Antibody Fv design against a Pseudomonas NIPSNAP domain-containing protein

Target, a NIPSNAP domain-containing protein from Pseudomonas: MITCHVRYVIDPYQLPAFENYSRQWIRVVTRMGGNHHGYFLPAEGANNIAYCLFSFSNLADYERYRSEAEVDPECVELVTQASEQKFILSYERSFLRPVLV

Starting Fv, numbered sequentially along each of its heavy (H:) and light (L:) chains: VH: QVQLQQPGAELVKPGASVKLSCKASGYTFTSYRMNWVKQRPGQGLEWIGNIRPEYGITNYNERFKSKATLTVDTSSSTAYMQLSSLTSDDSAVYYCARNDRKYTAIAYWGQGTLVTVSA VL: EIVMTQAAPSVPVTPGESVSISCRSSKSVLLGRRLSMLYWFLQRPGQSPQLLIYRASERASGVPDRFSGSGSGTAFTLRISRVEAEDVGVYYCLQGVDLPYTFGAGTKLELK

Backbone model:
Amino acid sequence: MITCHVRYVIDPYQLPAFENYSRQWIRVVTRMGGNHHGYFLPAEGANNIAYCLFSFSNLADYERYRSEAEVDPECVELVTQASEQKFILSYERSFLRPVLV
Amino acid sequence: QVQLQQPGAELVKPGASVKLSCKASGYTFTSYRMNWVKQRPGQGLEWIGNIRPEYGITNYNERFKSKATLTVDTSSSTAYMQLSSLTSDDSAVYYCARNDRKYTAIAYWGQGTLVTVSA
Amino acid sequence: EIVMTQAAPSVPVTPGESVSISCRSSKSVLLGRRLSMLYWFLQRPGQSPQLLIYRASERASGVPDRFSGSGSGTAFTLRISRVEAEDVGVYYCLQGVDLPYTFGAGTKLELK
């Protein structure tokens, strides 16, 4: 099991757009075989930092997902939406070994 | 069936403004980007910008940022482009054109509105 | 801004011949590692543009298989085999990877 963690720096004046984007990604990653653990948007503290977490069985499955996502029409539309609206200013991706009960 | 209806022509005076309409039918208006494209007589195509009707979010080609203003009326499924401070360089056909999700591309075009700026 | 260059402003052709139309971009039009956001349109005389090819090589619905697209990165080709009279018009490439989206200047296909 490998978990992808993404830390987003977002435009705090575009939170509704980022939330809509997040809901679509949860559905799309799940359709494509991932286990999505959710997006986590600002509540208290910093107003421009969000996180998401999703998992695959291993890095090979993640890479297969990445390759398929590059041509999937829904994924391409989501990436284009973020690029045009610029609600994501930057991000940092990490791959983690989960410890779960 | 997707249809984008535009007026055939607009005759306007230099220095004035014009508001071009694009009435959409046959699809969920708020779900798709609407693009605007300029074509001068006998010349090529220029992308002016687009608008996402759900949130009213616009993107402009920098060349048109002071010339064009894109808006929508979701209750009438109509996209608008206002062109300001018209000169003879603004005489052109202006198309509205909708993206398609399958193609991730501009795919459905209106018939275009011929704007003529004349003294 | 990505500049799209179609070097030939016109190409004369005899019906039944095959023709190739070139498009070159000043920067890569890849989205991610493999997807070319490159499109071909045909504008027939007196008509609105029509999408022919999306993602460099995929035919839009209803487009005859005599139209094919190829290329990647910065160099692209539209090939028309067995040209017909209805293929007359101006062919434009468009990049859809980076704002502002930009068209090539067009290549006019003319019958001899």

All structures and binding effects here are computed predictions, and experiments might show otherwise.

1. Engineered into the starting design, the H:I57T mutation in CDR-H2 is predicted to preserve binding. Isoleucine rests against target Q85, which the smaller threonine only grazes. That packing seems to contribute little, and the starting design remains the running best.

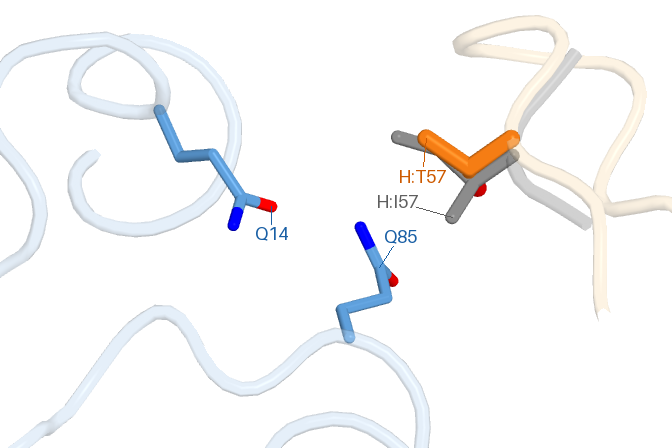
H:I57T beside target Q14 and Q85, with the old side chain gray, the new one orange and target residues blue. Each close-up shows one of several predicted models, with close polar atoms joined by dashes; a bond that most other predictions lack is treated as absent in the text.

2. For the binder carrying L:Y101F in CDR-L3, predicted association is strongly disfavored relative to the running best. Tyrosine lies against target E84 and hydrogen-bonds to it. The variant has no reliable modelled pose, so its contacts are unknown, but phenylalanine lacks only the hydroxyl, which points to that hydrogen bond as important. Tyrosine stays.

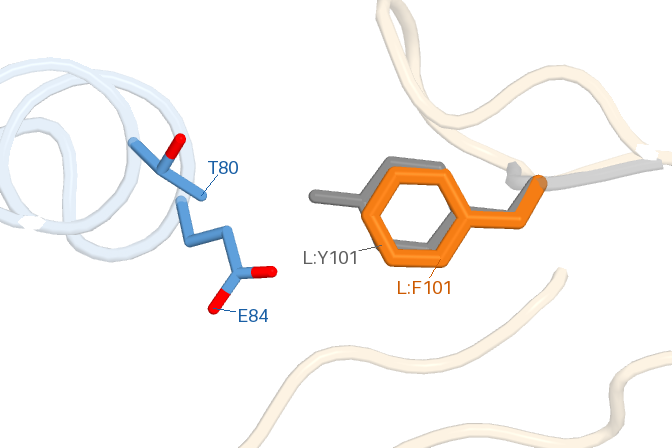
L:Y101F laid onto the earlier design's pose, with target T80 and E84.

3. As a result of H:R52L in CDR-H2, predicted affinity decreases sharply. Arginine forms salt bridges with target E77 and E84, lies along Q81 and Q85, and hydrogen-bonds to Q85. The leucine variant cannot be placed with confidence. A shorter, wholly nonpolar side chain probably cannot satisfy this polar stretch of helix, and the mutation is dropped.

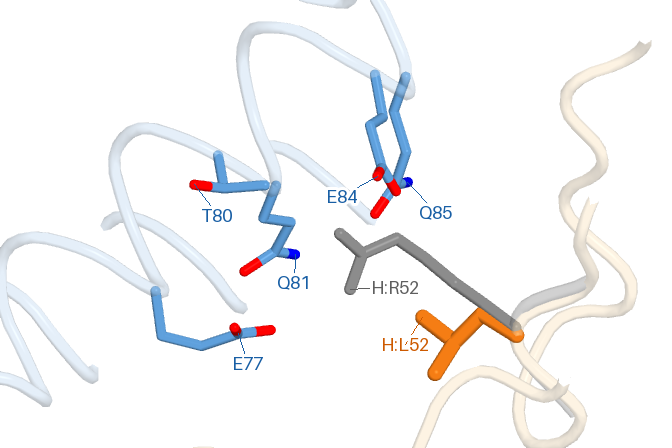
H:R52L laid onto the earlier design's pose, with target E77, Q81, E84 and Q85.

4. Introduced into the running best, L:R33K in CDR-L1 leaves modelled binding about the same. Arginine pairs with target E63 and E70 but also sits near the positive R66. Lysine only brushes E70, and H:R52 loses its packing against target Q85. Relief from charge repulsion may offset the lost salt bridges. The mutation is not kept.

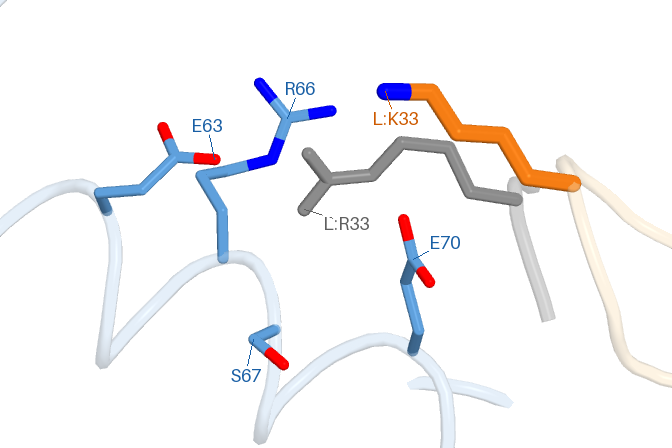
L:R33K with target E63, R66, S67 and E70.

5. With L:R34T in CDR-L1, computed association is disfavored relative to the running best. Arginine leans on target S67, hydrogen-bonds to its backbone and forms a salt bridge with E70. Threonine offers just a hydrogen bond to E70, suggesting that arginine's reach or charge matters here. Arginine is retained.

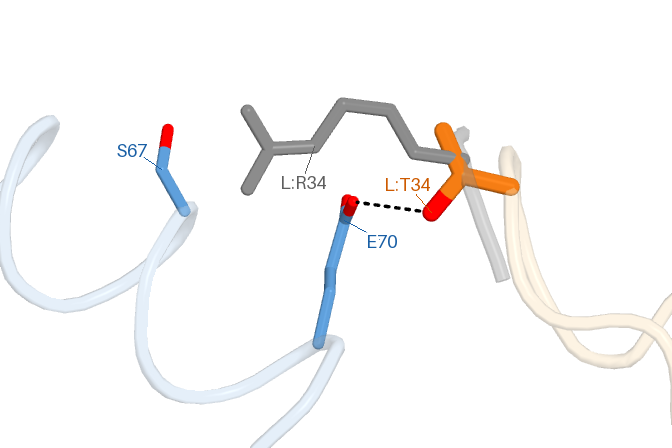
L:R34T with target S67 and E70.

6. As a result of H:R101I in CDR-H3, predicted affinity increases. Arginine hardly reaches target P73, whereas isoleucine settles against P73, E74 and E77. Elsewhere, H:Y55 gains a hydrogen bond to the backbone of target P16 and packs against A17. Although the patch around P73 is acidic, the proline ring and glutamate methylenes offer a nonpolar surface that plausibly suits a compact hydrophobic residue. This variant becomes the running best.

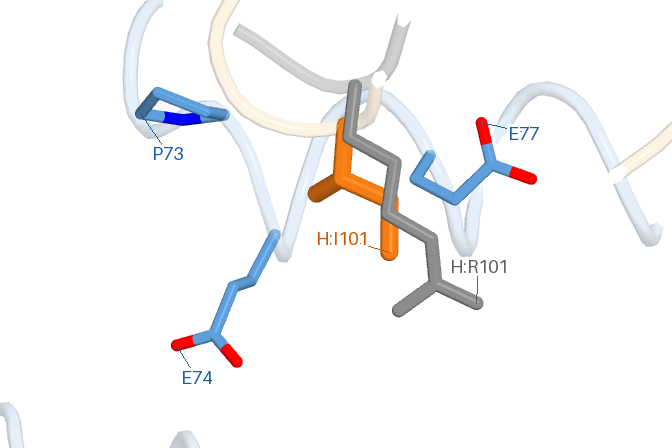
H:R101I with target P73, E74 and E77.

7. Built into the new running best, H:E54Q in CDR-H2 is expected to preserve binding. Both residues only skim target N20. L:L31 gains packing against target V79, while H:Y55 loses its contacts with target P16 and A17, and H:I101 its packing against E77. These shifts bring no net advantage, and the mutation is set aside.

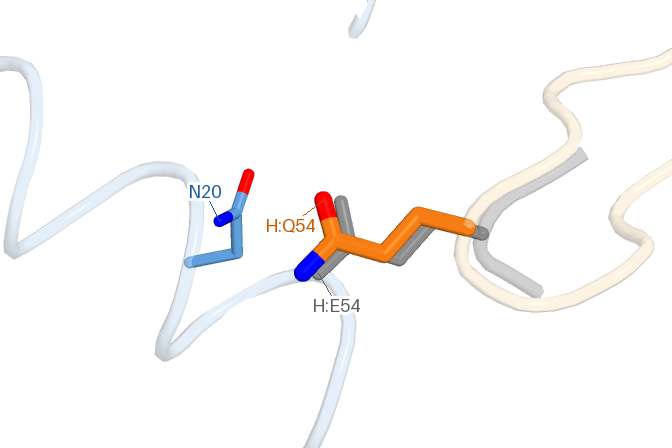
H:E54Q with target N20.

8. For the binder carrying H:R52Y, predicted association is favored over the running best. Tyrosine gives up arginine's salt bridges to target E77 and E84 and its hydrogen bond to Q85, but lies across Q81, E84 and Q85 and hydrogen-bonds to E84. L:R33 also stops packing against target E70. Positive charge therefore appears dispensable at H:52, where a broad ring with a polar tip may fit the helix better. The mutation is carried forward with H:R101I.

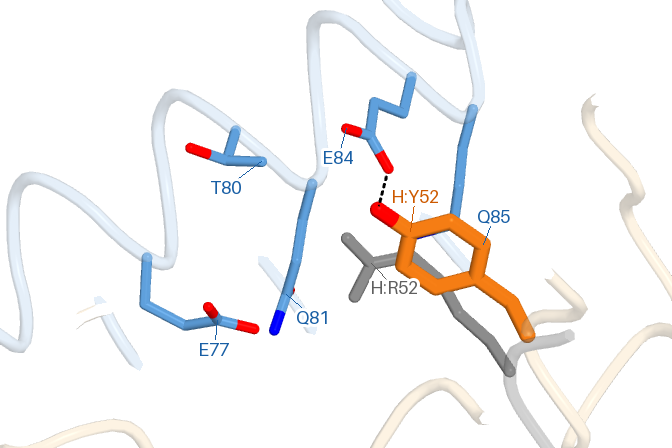
H:R52Y with target E77, Q81, E84 and Q85.

9. Following H:Y52V, modelled affinity falls steeply. Tyrosine's packing along target Q81, E84 and Q85 and its hydrogen bond to E84 give way to a glancing contact with Q85. Like leucine in round 3, valine probably lacks both the reach and the polar group this site favors. Tyrosine stays.

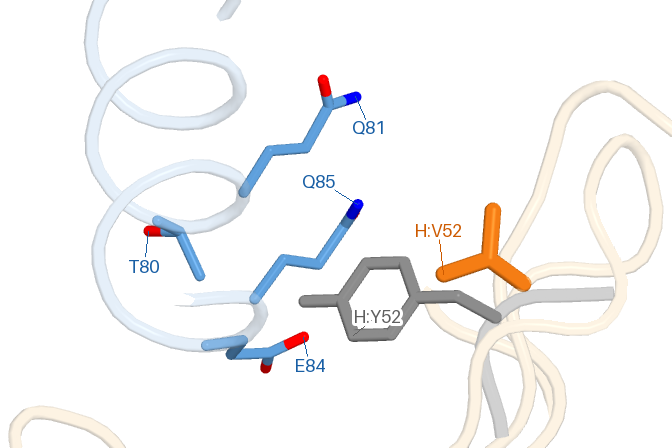
H:Y52V with target T80, Q81, E84 and Q85.

10. Engineered into the running best, H:Y32H in CDR-H1 preserves predicted binding. Neither ring makes a lasting contact with the target, which is consistent with the neutral result. The running best is unchanged.

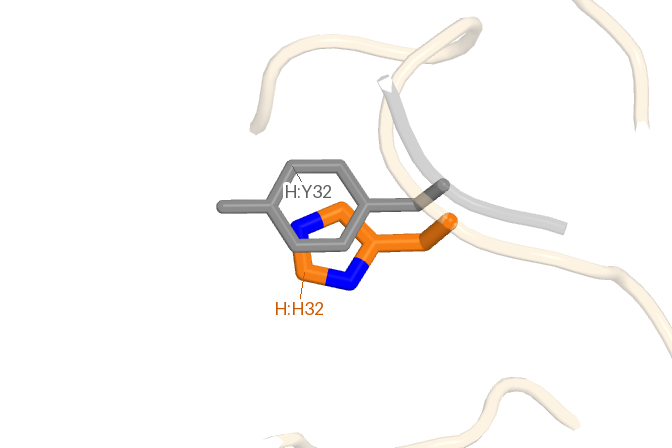
H:Y32H, with no target residue close enough to be drawn.

11. For the binder carrying H:E54Q, now alongside H:Y52, computed association is on par with the running best. Glutamate and glutamine again sit at the fringe of target N20, so the charge seems to matter little. Glutamate is retained.

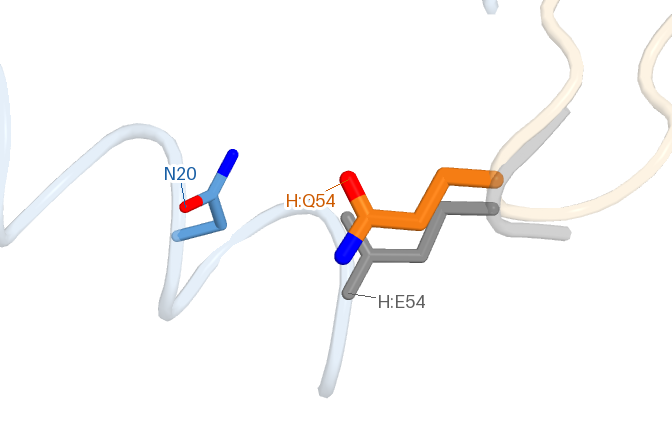
H:E54Q beside target N20.

12. As a result of H:T104N in CDR-H3, predicted affinity increases. Threonine packs against target P73 and V76; asparagine keeps that packing and adds a hydrogen bond to the P73 backbone. Its amide probably reaches a carbonyl that the shorter threonine does not, and this appears to outweigh the loss of packing between L:M37 and target V76. The mutation joins the running best.

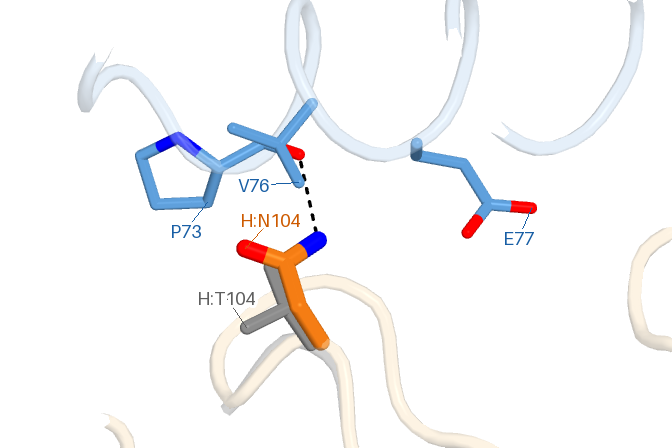
H:T104N with target P73, V76 and E77.

13. Added to this running best, H:I57T is predicted to preserve binding. Unlike in round 1, threonine keeps isoleucine's packing against target Q85 and also hydrogen-bonds to it. The new bond may do little more than replace one with water. Isoleucine stays.

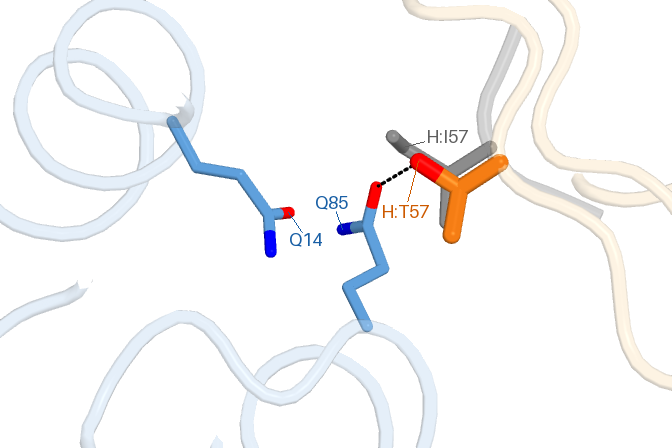
H:I57T with target Q14 and Q85.

14. With H:T58A in CDR-H2, modelled association is on par with the running best. Neither residue steadily engages the target. Elsewhere, H:R33 and L:Y101 gain packing against target E84, as does L:M37 against V76, while H:I57 loses it against Q85. These indirect changes seem to be minor or to cancel, and the mutation is not adopted.

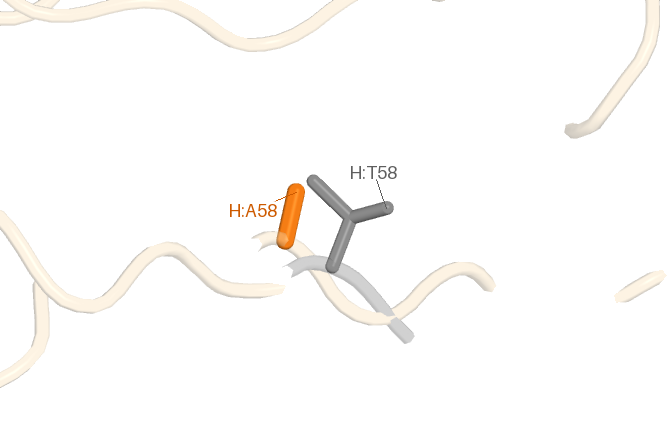
H:T58A, with no target residue near enough to be drawn.

15. When H:E54Q is made with H:N104 in place, predicted affinity holds. As in rounds 7 and 11, either side chain makes only marginal contact with target N20, so the amide apparently has little to gain. The running best stands.

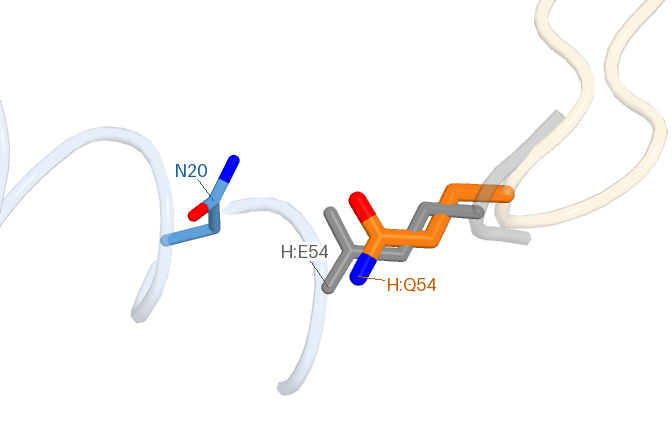
H:E54Q near target N20.

16. Engineered into the running best, H:Y52N is predicted to loosen binding. Asparagine hydrogen-bonds to target Q85 but loses tyrosine's bond to E84 and its packing along Q81, E84 and Q85. New packing by H:R33 and H:N59 against target E84, and by H:Y55 against N20, does not make up the difference. The setback is milder than with valine, suggesting that a polar group helps but works best on a larger side chain. Tyrosine is kept.

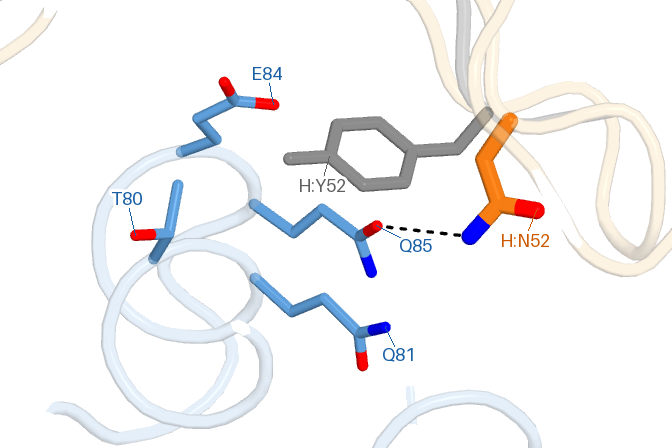
H:Y52N with target T80, Q81, E84 and Q85.

The best design overall comes from round 12 and combines H:R52Y, H:R101I and H:T104N. It is predicted to bind far better than the starting design, and its interface is modelled with confidence.

Final Fv: VH: QVQLQQPGAELVKPGASVKLSCKASGYTFTSYRMNWVKQRPGQGLEWIGNIYPEYGITNYNERFKSKATLTVDTSSSTAYMQLSSLTSDDSAVYYCARNDIKYNAIAYWGQGTLVTVSA VL: EIVMTQAAPSVPVTPGESVSISCRSSKSVLLGRRLSMLYWFLQRPGQSPQLLIYRASERASGVPDRFSGSGSGTAFTLRISRVEAEDVGVYYCLQGVDLPYTFGAGTKLELK

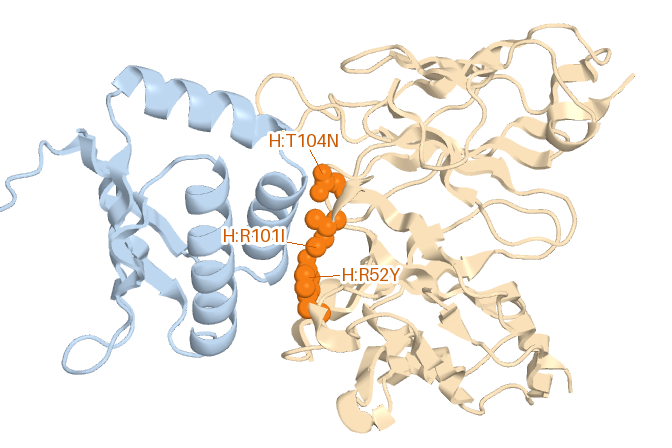
The whole final complex, with the target pale blue, the binder pale orange and the side chains that differ from the start as orange spheres.

The predictions favor a binder that follows the target's helical surface from P73 to Q85 and surrounds E84 with polar partners. H:R33 forms salt bridges with target E77 and E84, while H:N50, H:Y52 and L:Y101 hydrogen-bond to E84. Of these positions, only H:52 and L:101 are tested, and both do best with tyrosine. Near target P73, the preference is for a compact hydrophobic residue at H:101 and an amide that reaches the backbone at H:104. At target S67 and E70, a long, positive side chain at L:34 is favored.

The predictions argue against removing the L:Y101 hydroxyl, replacing L:R34 with a short neutral residue, or putting aliphatic or small side chains at H:52. Nor does an acidic surface always call for arginine, since suitable neutral residues improve on it at both H:52 and H:101. The mutations tried at H:32, H:54, H:57, H:58 and L:33 are tolerated but bring no predicted gain.